The target was a nucleoside phosphorylase domain-containing protein from the Terrabacteria group.

Target sequence: MSLELWCPLRLEAWAARRGAGTAGVVRTGMGPRRSAAFAGRPAGAGRPGAIVLGLAGAVTDSLEPGDVIVADTVHGPGPDRSAWGPMSEIVRVGLREAGISAVRGPIRSVARPVRGAGRRRLARDGSLVADMESWWLLGADPAPLAVVRVVSDAPAAELASLWLPLRVRRALAVISRIAATLHPREAPIQPDIRRGQQTAALGGIT

Starting minibinder sequence: DDEVEKLWKIWIKLGFEFIEYVKKTQGKPLDPEMVDYFRRRIHYIKILLFDDDDDDDDDDDDDDDDDDD

Predicted structure:
């Protein structure tokens, strides 16, 4: 099975491609509508395994820009969806071996941006971060094998928006490093097959 | 994408310019006009970088923004 990185935002895909090259990085679309549409597309034979990789907003003050969450439970508008499986642990271990600490924990996918005090309320269900795509992307068949989010910002104080470019710069550098680490050759469960052997799939295997 | 990289460079440059402005004030109160200048420009580029609805990925039809399954 080959591996594919699903990046909702153009900016996220751009950063992931800087780390892993263009092959195997798919821009899936921002927000719930594009995520649901992407998840509903027909699966092709030999479809690569998918890992969602993108930014997220912290919903607590205990997280800093650049912190990495490997999702466990994903809360959304419907029943909770699990993102945790064997690949999630492999990812977390591989990231740790590359010097990237990652926290296992719940995340919340929201349909609209949440600001200020509203963002802190999202932590009431135990969520560590919020995004706008993961819950819907987990509706794909087959579902993503893992969801990895990097903190880009935290609940803001006055002037926090002025520091955002540097916070996002740190987070995107982490996305690039994660993408380089998650290249198909870094996945222990996948066969050690040269990238691109499968003509139809990005990062593919036969 | 060239457009993403161009906007990214502008946004990061604004961030560093704000840092340099703050350093030059050496802890004194910030000039409200300078704060507003940076806030507006940083916010504007943020919208362009993060809000990619209606990008070239879509057809020219508004009701085809991938709403359908």
């Amino acid at each position: 099975m080959s591996l594919e990185l699903w990046c909702p935002l153009r900016l996220e895909a751009w950063a992931a491609r800087r780390g892993a090259g263009t092959a195997g990085v798919v821009r899936t679309g921002m927000g719930p509508r594009r995520s649901a549409a992407f998840a509903g597309r027909p699966a092709g034979a030999g479809r690569p395994g998918a890992i969602v990789l993108g930014l997220a907003g912290a919903v607590t003050d205990s997280l800093e820009p650049g912190d990495v969450i490997v999702a466990d439970t994903v809360h959304g508008p419907g029943p909770d969806r699990s993102a945790w499986g064997p690949m999630s642990e492999i990812v977390r271990v591989g990231l740790r071996e590359a010097g990237i600490s990652a926290v296992r924990g719940p995340i919340r996918s929201v349909a609209r941006p949440v600001r200020g005090a509203g963002r802190r309320r999202l932590a009431r269900d135990g969520s560590l971060v919020a995004d706008m795509e993961s819950w819907w992307l987990l509706g794909a068949d087959p579902a993503p094998l893992a969801v990895v989010r990097v903190v880009s910002d935290a609940p803001a104080a006055e002037l926090a928006s002025l520091w955002l470019p540097l916070r996002v710069r740190r987070a995107l550098a982490v996305i690039s490093r994660i993408a380089a680490t998650l290249h198909p050759r870094e996945a222990p469960i996948q066969p050690d097959i040269r990238r691109g052997q499968q003509t139809a799939a990005l990062g593919g295997i036969t | 994408d060239d457009e993403v990289e161009k906007l990214w460079k502008i946004w990061i440059k604004l961030g560093f310019e704000f840092i340099e402005y703050v350093k030059k004030t050496q802890g004194k109160p910030l000039d409200p006009e300078m704060v507003d200048y940076f806030r507006r420009r940083i916010h504007y580029i943020k919208i362009l970088l993060f809000d990619d609805d209606d990008d070239d990925d879509d057809d020219d039809d508004d009701d085809d923004d991938d709403d359908d399954d």

All structures and binding effects described here were computed predictions, not measurements.

Round 1 applied E3L and W8F to the starting design, which served as the template. The predicted effect was neutral. Binder E3, on helix 1, had formed a salt bridge with target R10 that leucine could not replace. Binder F8 kept the tryptophan's packing against target L11, W14, R169 and L172 but no longer reached V168, suggesting that a smaller ring could do most of the same work. Neither edit was kept.

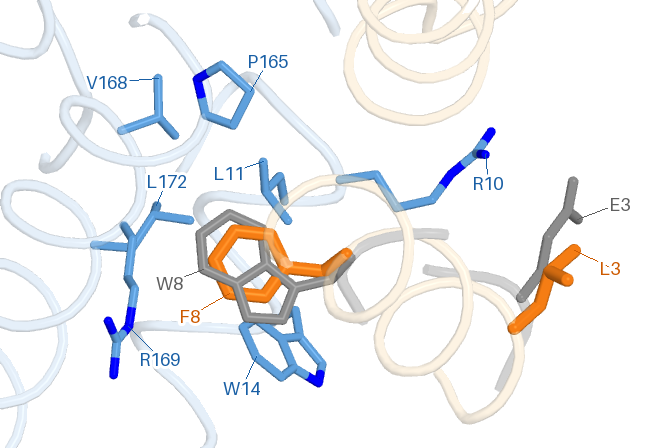
Binder edits W8F and E3L are shown with target R10, L11, W14, V168, R169 and L172, with old side chains in gray, new ones in orange and target residues in blue. These views use one predicted model apiece and draw its polar contacts as dashes; the text goes by what most predictions agree on, which may be fewer bonds.

Round 2 paired L30A with F38M and ranked far worse than the template, so both were dropped. Binder loop residue L30 had grazed target L159, whereas alanine made no lasting contact. On helix 2, binder position 38 brushed target L162 before and after. The pose shifted, and binder F18 gained packing against target L159. These small contact changes did not explain so large a decline.

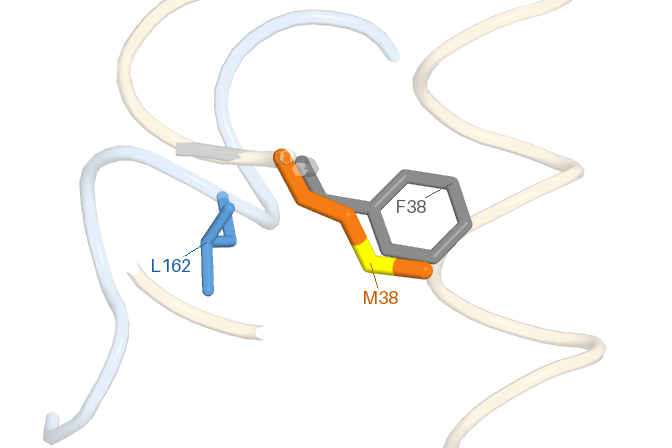
Binder edit F38M is shown beside target L162.

In round 3, E3K and F38Y were predicted to be neutral and were not retained. Binder K3 replaced the salt bridge to target R10 with a nearby like charge, while binder Y38 only skimmed target L162, as phenylalanine had. Packing was also lost between binder L49 and target L11, and between binder F50 and target L55. As in round 1, the salt bridge appeared dispensable.

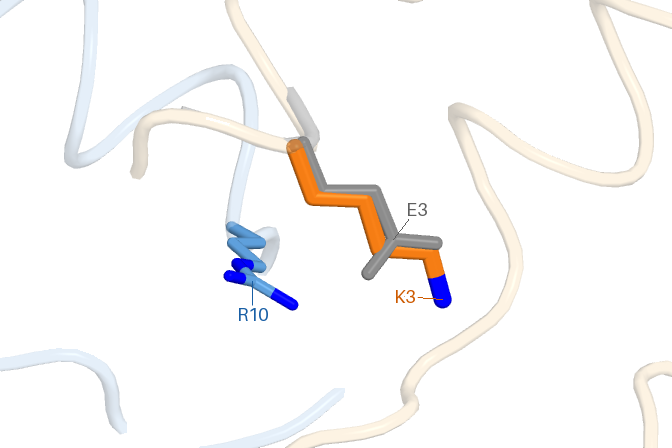
Binder edit E3K is shown beside target R10.

Round 4 combined W8F with I12V, ranked better and supplied the new template. Binder F8 again lay against target L11, W14, R169 and L172 without reaching V168. A helical turn away, the shorter binder V12 kept target R169 but released P165, and binder F50 lost target L55. Smaller side chains may have seated helix 1 more comfortably, although the contacts showed only losses and neither edit was tested alone.

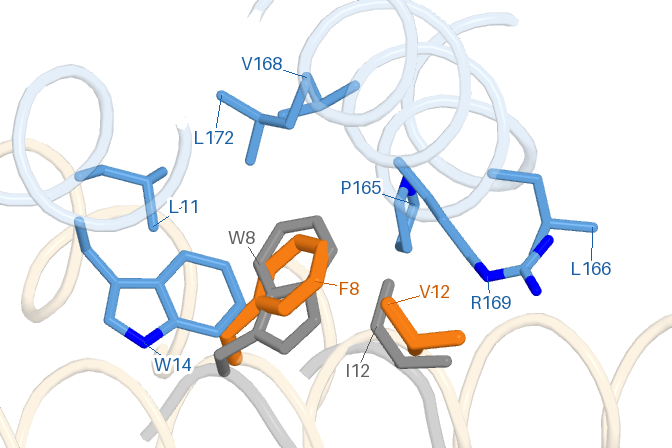
Binder edits W8F and I12V are shown with target L11, W14, P165, V168, R169 and L172.

Round 5 introduced K46H and D64A, which were expected neither to help nor to hurt, and the template stood. Binder K46 on helix 2 had rested against target L164, presumably through its aliphatic stem, and histidine made only glancing contact there. Binder position 64, in the acidic tail, had no stable partner in either form.

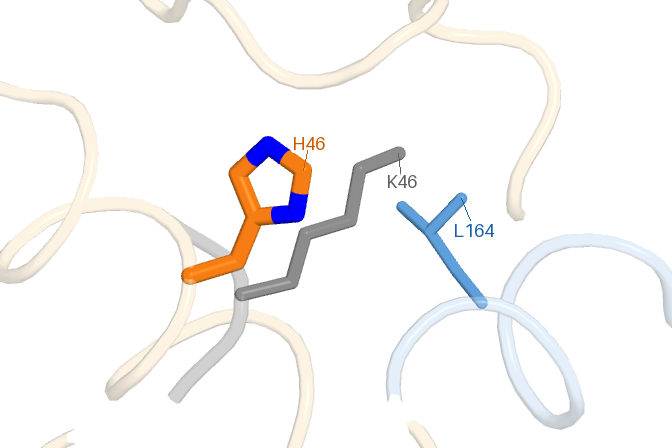
Binder edit K46H is shown beside target L164.

For W11V and D52Y in round 6, the predicted effect was strongly negative, and both were discarded. The binder could no longer be placed reliably. Its W11 had covered target L164, P165 and V168, a nonpolar patch that valine was probably too small to span. Its tail residue D52 had formed a salt bridge with target R27, while touching target M30 and hydrogen-bonding to that residue's backbone. This round could not separate the two edits.

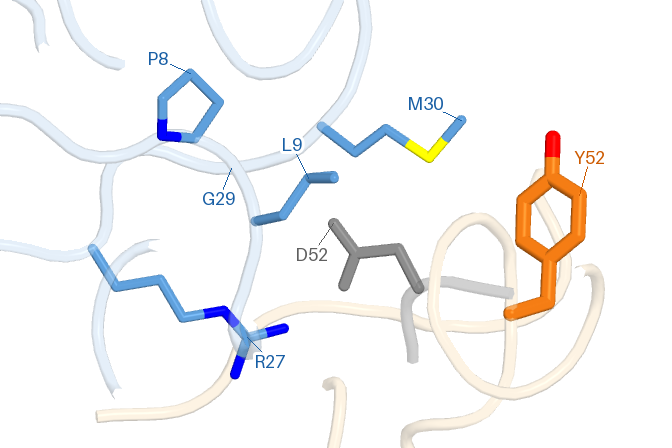
Binder edit D52Y is shown with target P8, L9, R27, G29 and M30.

The round 7 edits, G15D, F16D and L49I, were predicted to be highly deleterious and were rejected. No dependable pose emerged. In the template, binder G15 lay just within reach of target P165 and L166, binder F16 leaned on target L166 and R169, and binder L49 met target L11. Replacing glycine with aspartate plausibly forced bulk and charge against a nonpolar surface, although the other edits may have contributed.

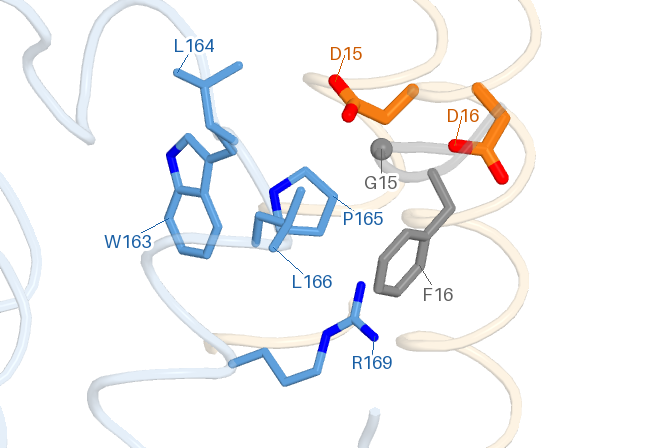
Binder edits G15D and F16D are shown with target W163, L164, P165, L166 and R169.

With F8L, I42L and D54E, round 8 ranked far below the template, which was retained. Binder L8 kept target W14 and L172 but lost L11 and R169. Binder L42 on helix 2 met target L162 and P165, as isoleucine had. In the tail, binder E54 lacked the aspartate's salt bridges to target R27 and R34, while binder E3 gained one with target R10. Reduced packing, altered side-chain shape or lost charge pairing could each have played a part.

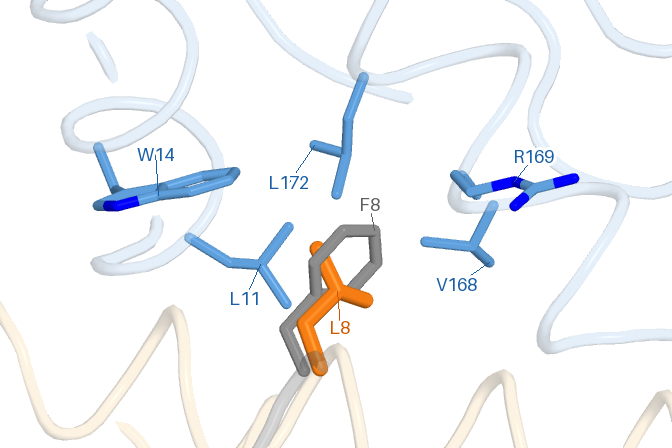
Binder edit F8L is shown with target L11, W14, V168, R169 and L172.

Round 9 brought E5A, F16E and D51Y. The predicted effect was positive, and all three entered the template. In a shifted pose, binder A5 still touched target W14, and binder E16 traded the phenylalanine's packing on target L166 and R169 for a salt bridge with R169. Binder Y51, replacing an unengaged aspartate, lay against target M30 and made a backbone hydrogen bond to target R10. Charge pairing and a better-anchored tail were both plausible sources of the gain.

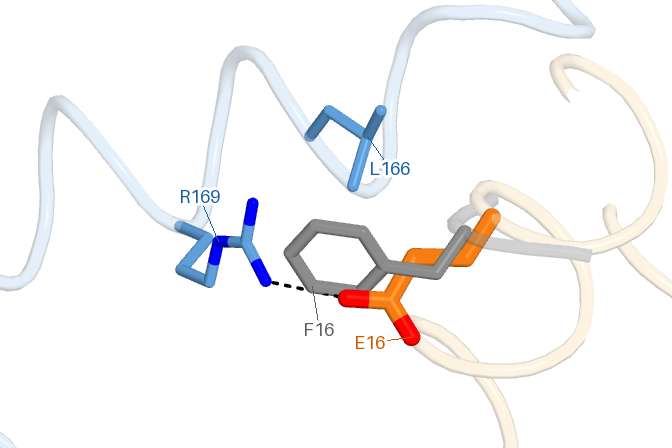
Binder edit F16E is shown with target L166 and R169.

Round 10 tested F18L, I19E and D54E, which ranked level with the template and were not adopted. On helix 1, binder L18 preserved contact with target L162 and W163, and binder E19 with target W163 and L166. Binder V22 also reached target W163. Binder position 54 went from brushing target R34 to forming a backbone hydrogen bond with it. The patch around target W163 thus seemed to accept varied side chains.

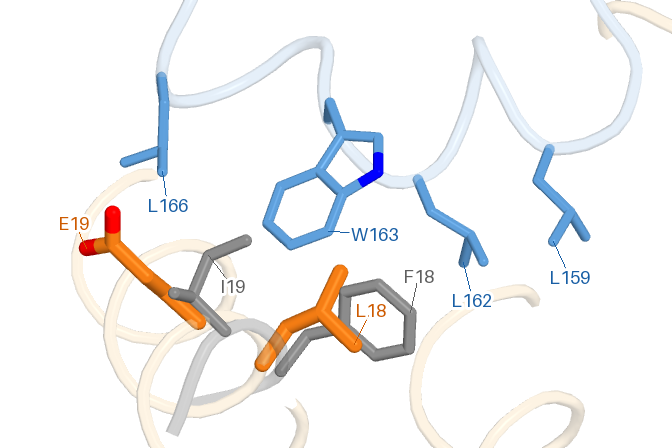
Binder edits F18L and I19E are shown with target L159, L162, W163 and L166.

In round 11, I19A and D55E were expected to help and were carried forward. Binder A19 stayed on target W163 but gave up L166, the pose shifted, and binder V22 joined the packing on target W163. Binder E55 lost the aspartate's packing and salt bridge with target R34. A small residue at binder position 19 may have let the helix settle against the bulky indole, but its contribution was not isolated.

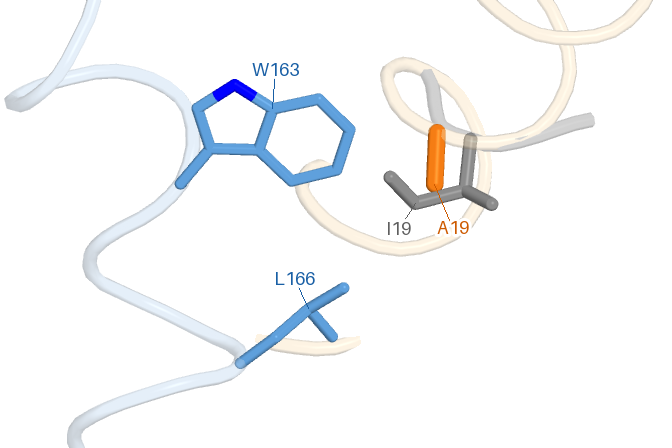
Binder edit I19A is shown with target W163 and L166.

Round 12 made the edits W11F and D52G, with a neutral predicted effect that left the template unchanged. Binder F11 covered target L164, P165 and V168 as tryptophan had. Binder G52 lost the salt bridge to target R27, but binder D53 took it over and binder D54 met target R34. Together with round 6, this suggested that binder position 11 suited an aromatic ring and that neighboring tail aspartates could substitute for one another.

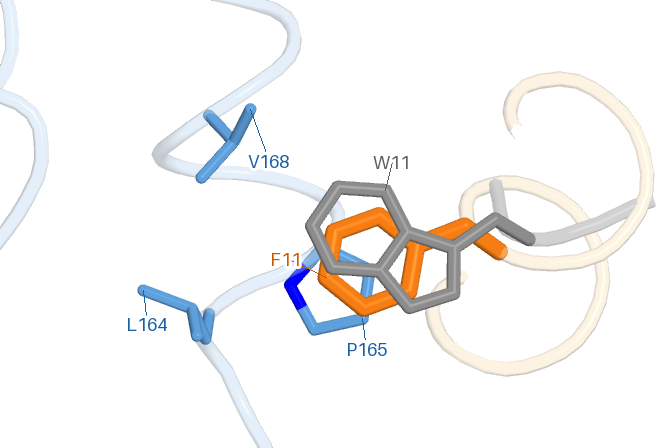
Binder edit W11F is shown with target L164, P165 and V168.

A5T and F18L, in round 13, were expected to hurt and were set aside. Binder T5 hydrogen-bonded to target W14 where alanine had packed, and binder D1 lost its packing on that ring. Binder L18 still met target L162 and W163. Because F18L had been part of a neutral set in round 10, disturbance around target W14 was a likely cause, although leucine might have been less suitable beside the newer binder A19.

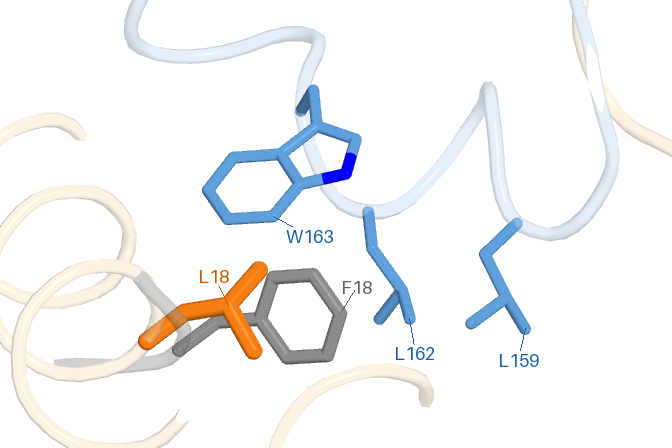
Binder edit F18L is shown with target L159, L162 and W163.

Round 14, with V22W and D52W, ranked about the same as the template and did not replace it. Binder W22 lay against target W163 as valine had, with no evident return on its extra bulk. In a shifted pose, binder W52 lost the salt bridge to target R27 and only grazed target R10. Tolerance of an aromatic residue here pointed further toward W11V as the main liability in round 6.

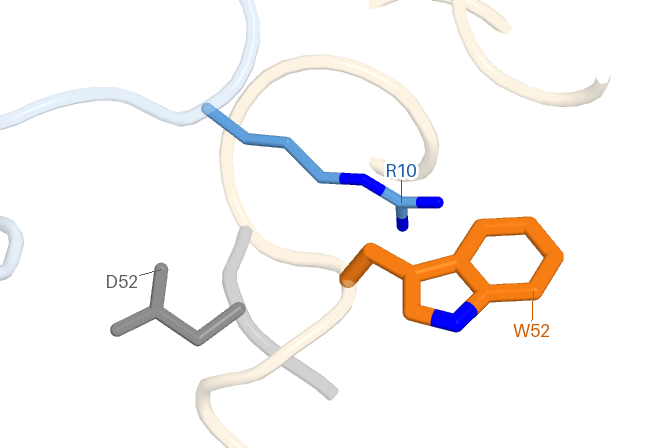
Binder edit D52W is shown with target R10, with the old binder laid onto the new pose.

In round 15, A19R and F50S were predicted to be neutral, and neither was kept. Binder R19 extended the alanine's contact with target W163 to L166, but placed positive charge near target R169. Binder S50, on helix 2, gave up packing against target L9, L11 and V168. Binder D1, L49 and Y51 also lost their packing on target W14, L11 and M30, respectively. The contacts did not explain why such losses were tolerated.

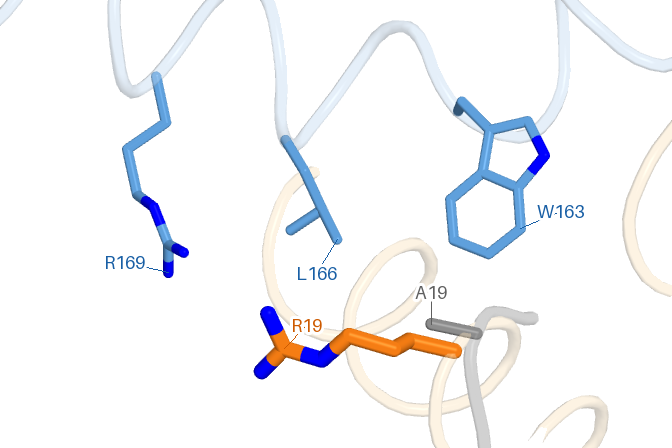
Binder edit A19R is shown with target W163, L166 and R169.

Round 16 introduced F8M and D67K, leaving the ranking essentially unchanged and the template in place. Binder M8 kept target W14 and L172 but lost L11 and R169, and binder L49 also left target L11. Binder position 67 remained unengaged. Leucine at binder position 8 had lost the same partners in round 8, so those losses alone probably did not account for that decline.

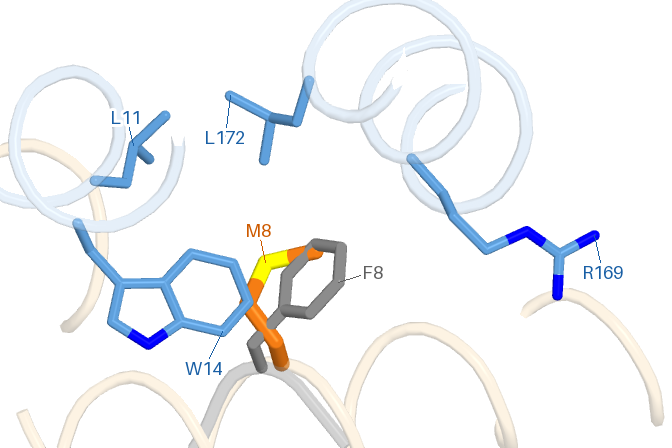
Binder edit F8M is shown with target L11, W14, R169 and L172.

For D60E and D63Y in round 17, the predicted effect was negligible, and neither was adopted. Both positions lay far along the binder's tail and had no persistent target contact before or after. The pose shifted and binder D1 lost its packing on target W14, apparently at little cost.

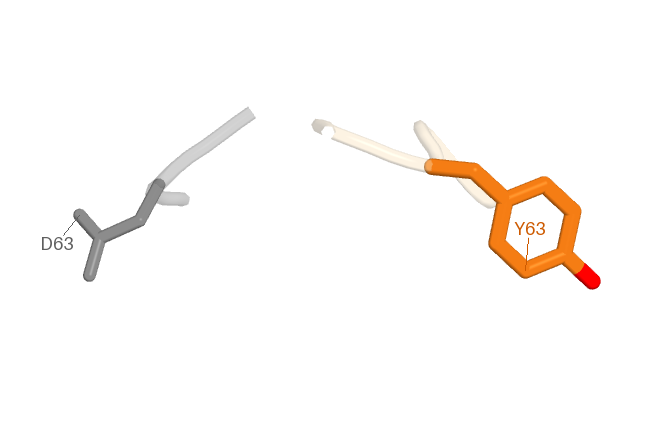
Binder edit D63Y is shown with the old binder laid onto the new pose and no target residue near enough to draw.

The best design overall was the template from round 11, carrying E5A, W8F, I12V, F16E, I19A, D51Y and D55E. It ranked far better than the starting design, and its interface was predicted with confidence.

Final binder sequence: DDEVAKLFKIWVKLGEEFAEYVKKTQGKPLDPEMVDYFRRRIHYIKILLFYDDDEDDDDDDDDDDDDDD

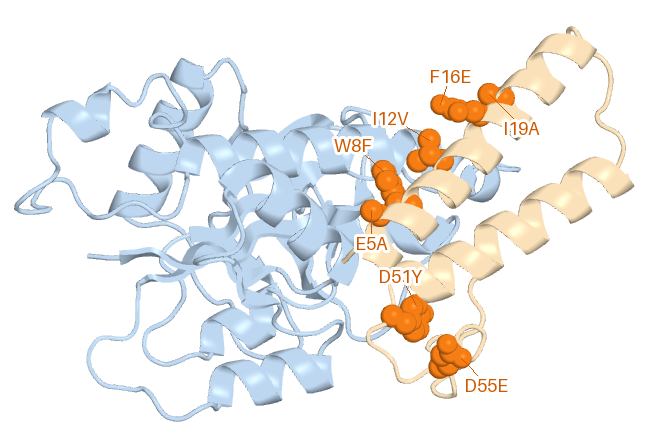
The whole final complex is shown with the target in pale blue, the binder in pale orange and side chains that differ from the start as orange spheres.

The predictions favored a largely nonpolar helix 1 face that mixed aromatic and small side chains. Binder F8 lay among target L11, W14, R169 and L172, tryptophan or phenylalanine at binder position 11 covered target L164, P165 and V168, and binder F18 met target L162 and W163. Smaller residues filled in around them: binder V4 and A5 against target W14, binder V12 against target R169, and binder A19 and V22 against target W163. On helix 2, binder I42, K46, L49 and F50 extended the packing, although positions 46 and 50 tolerated replacement. The favored design also paired binder D1, E16 and D52 with target R17, R169 and R27, respectively, and set binder Y51 against target M30.

The predictions disfavored edit sets that put valine at binder position 11, aspartates at 15 and 16, threonine at 5, leucines at 8 and 42, or alanine at 30 with methionine at 38, although none of these edits was tested alone. Extra bulk at binder position 22 and edits far along the tail brought no predicted benefit.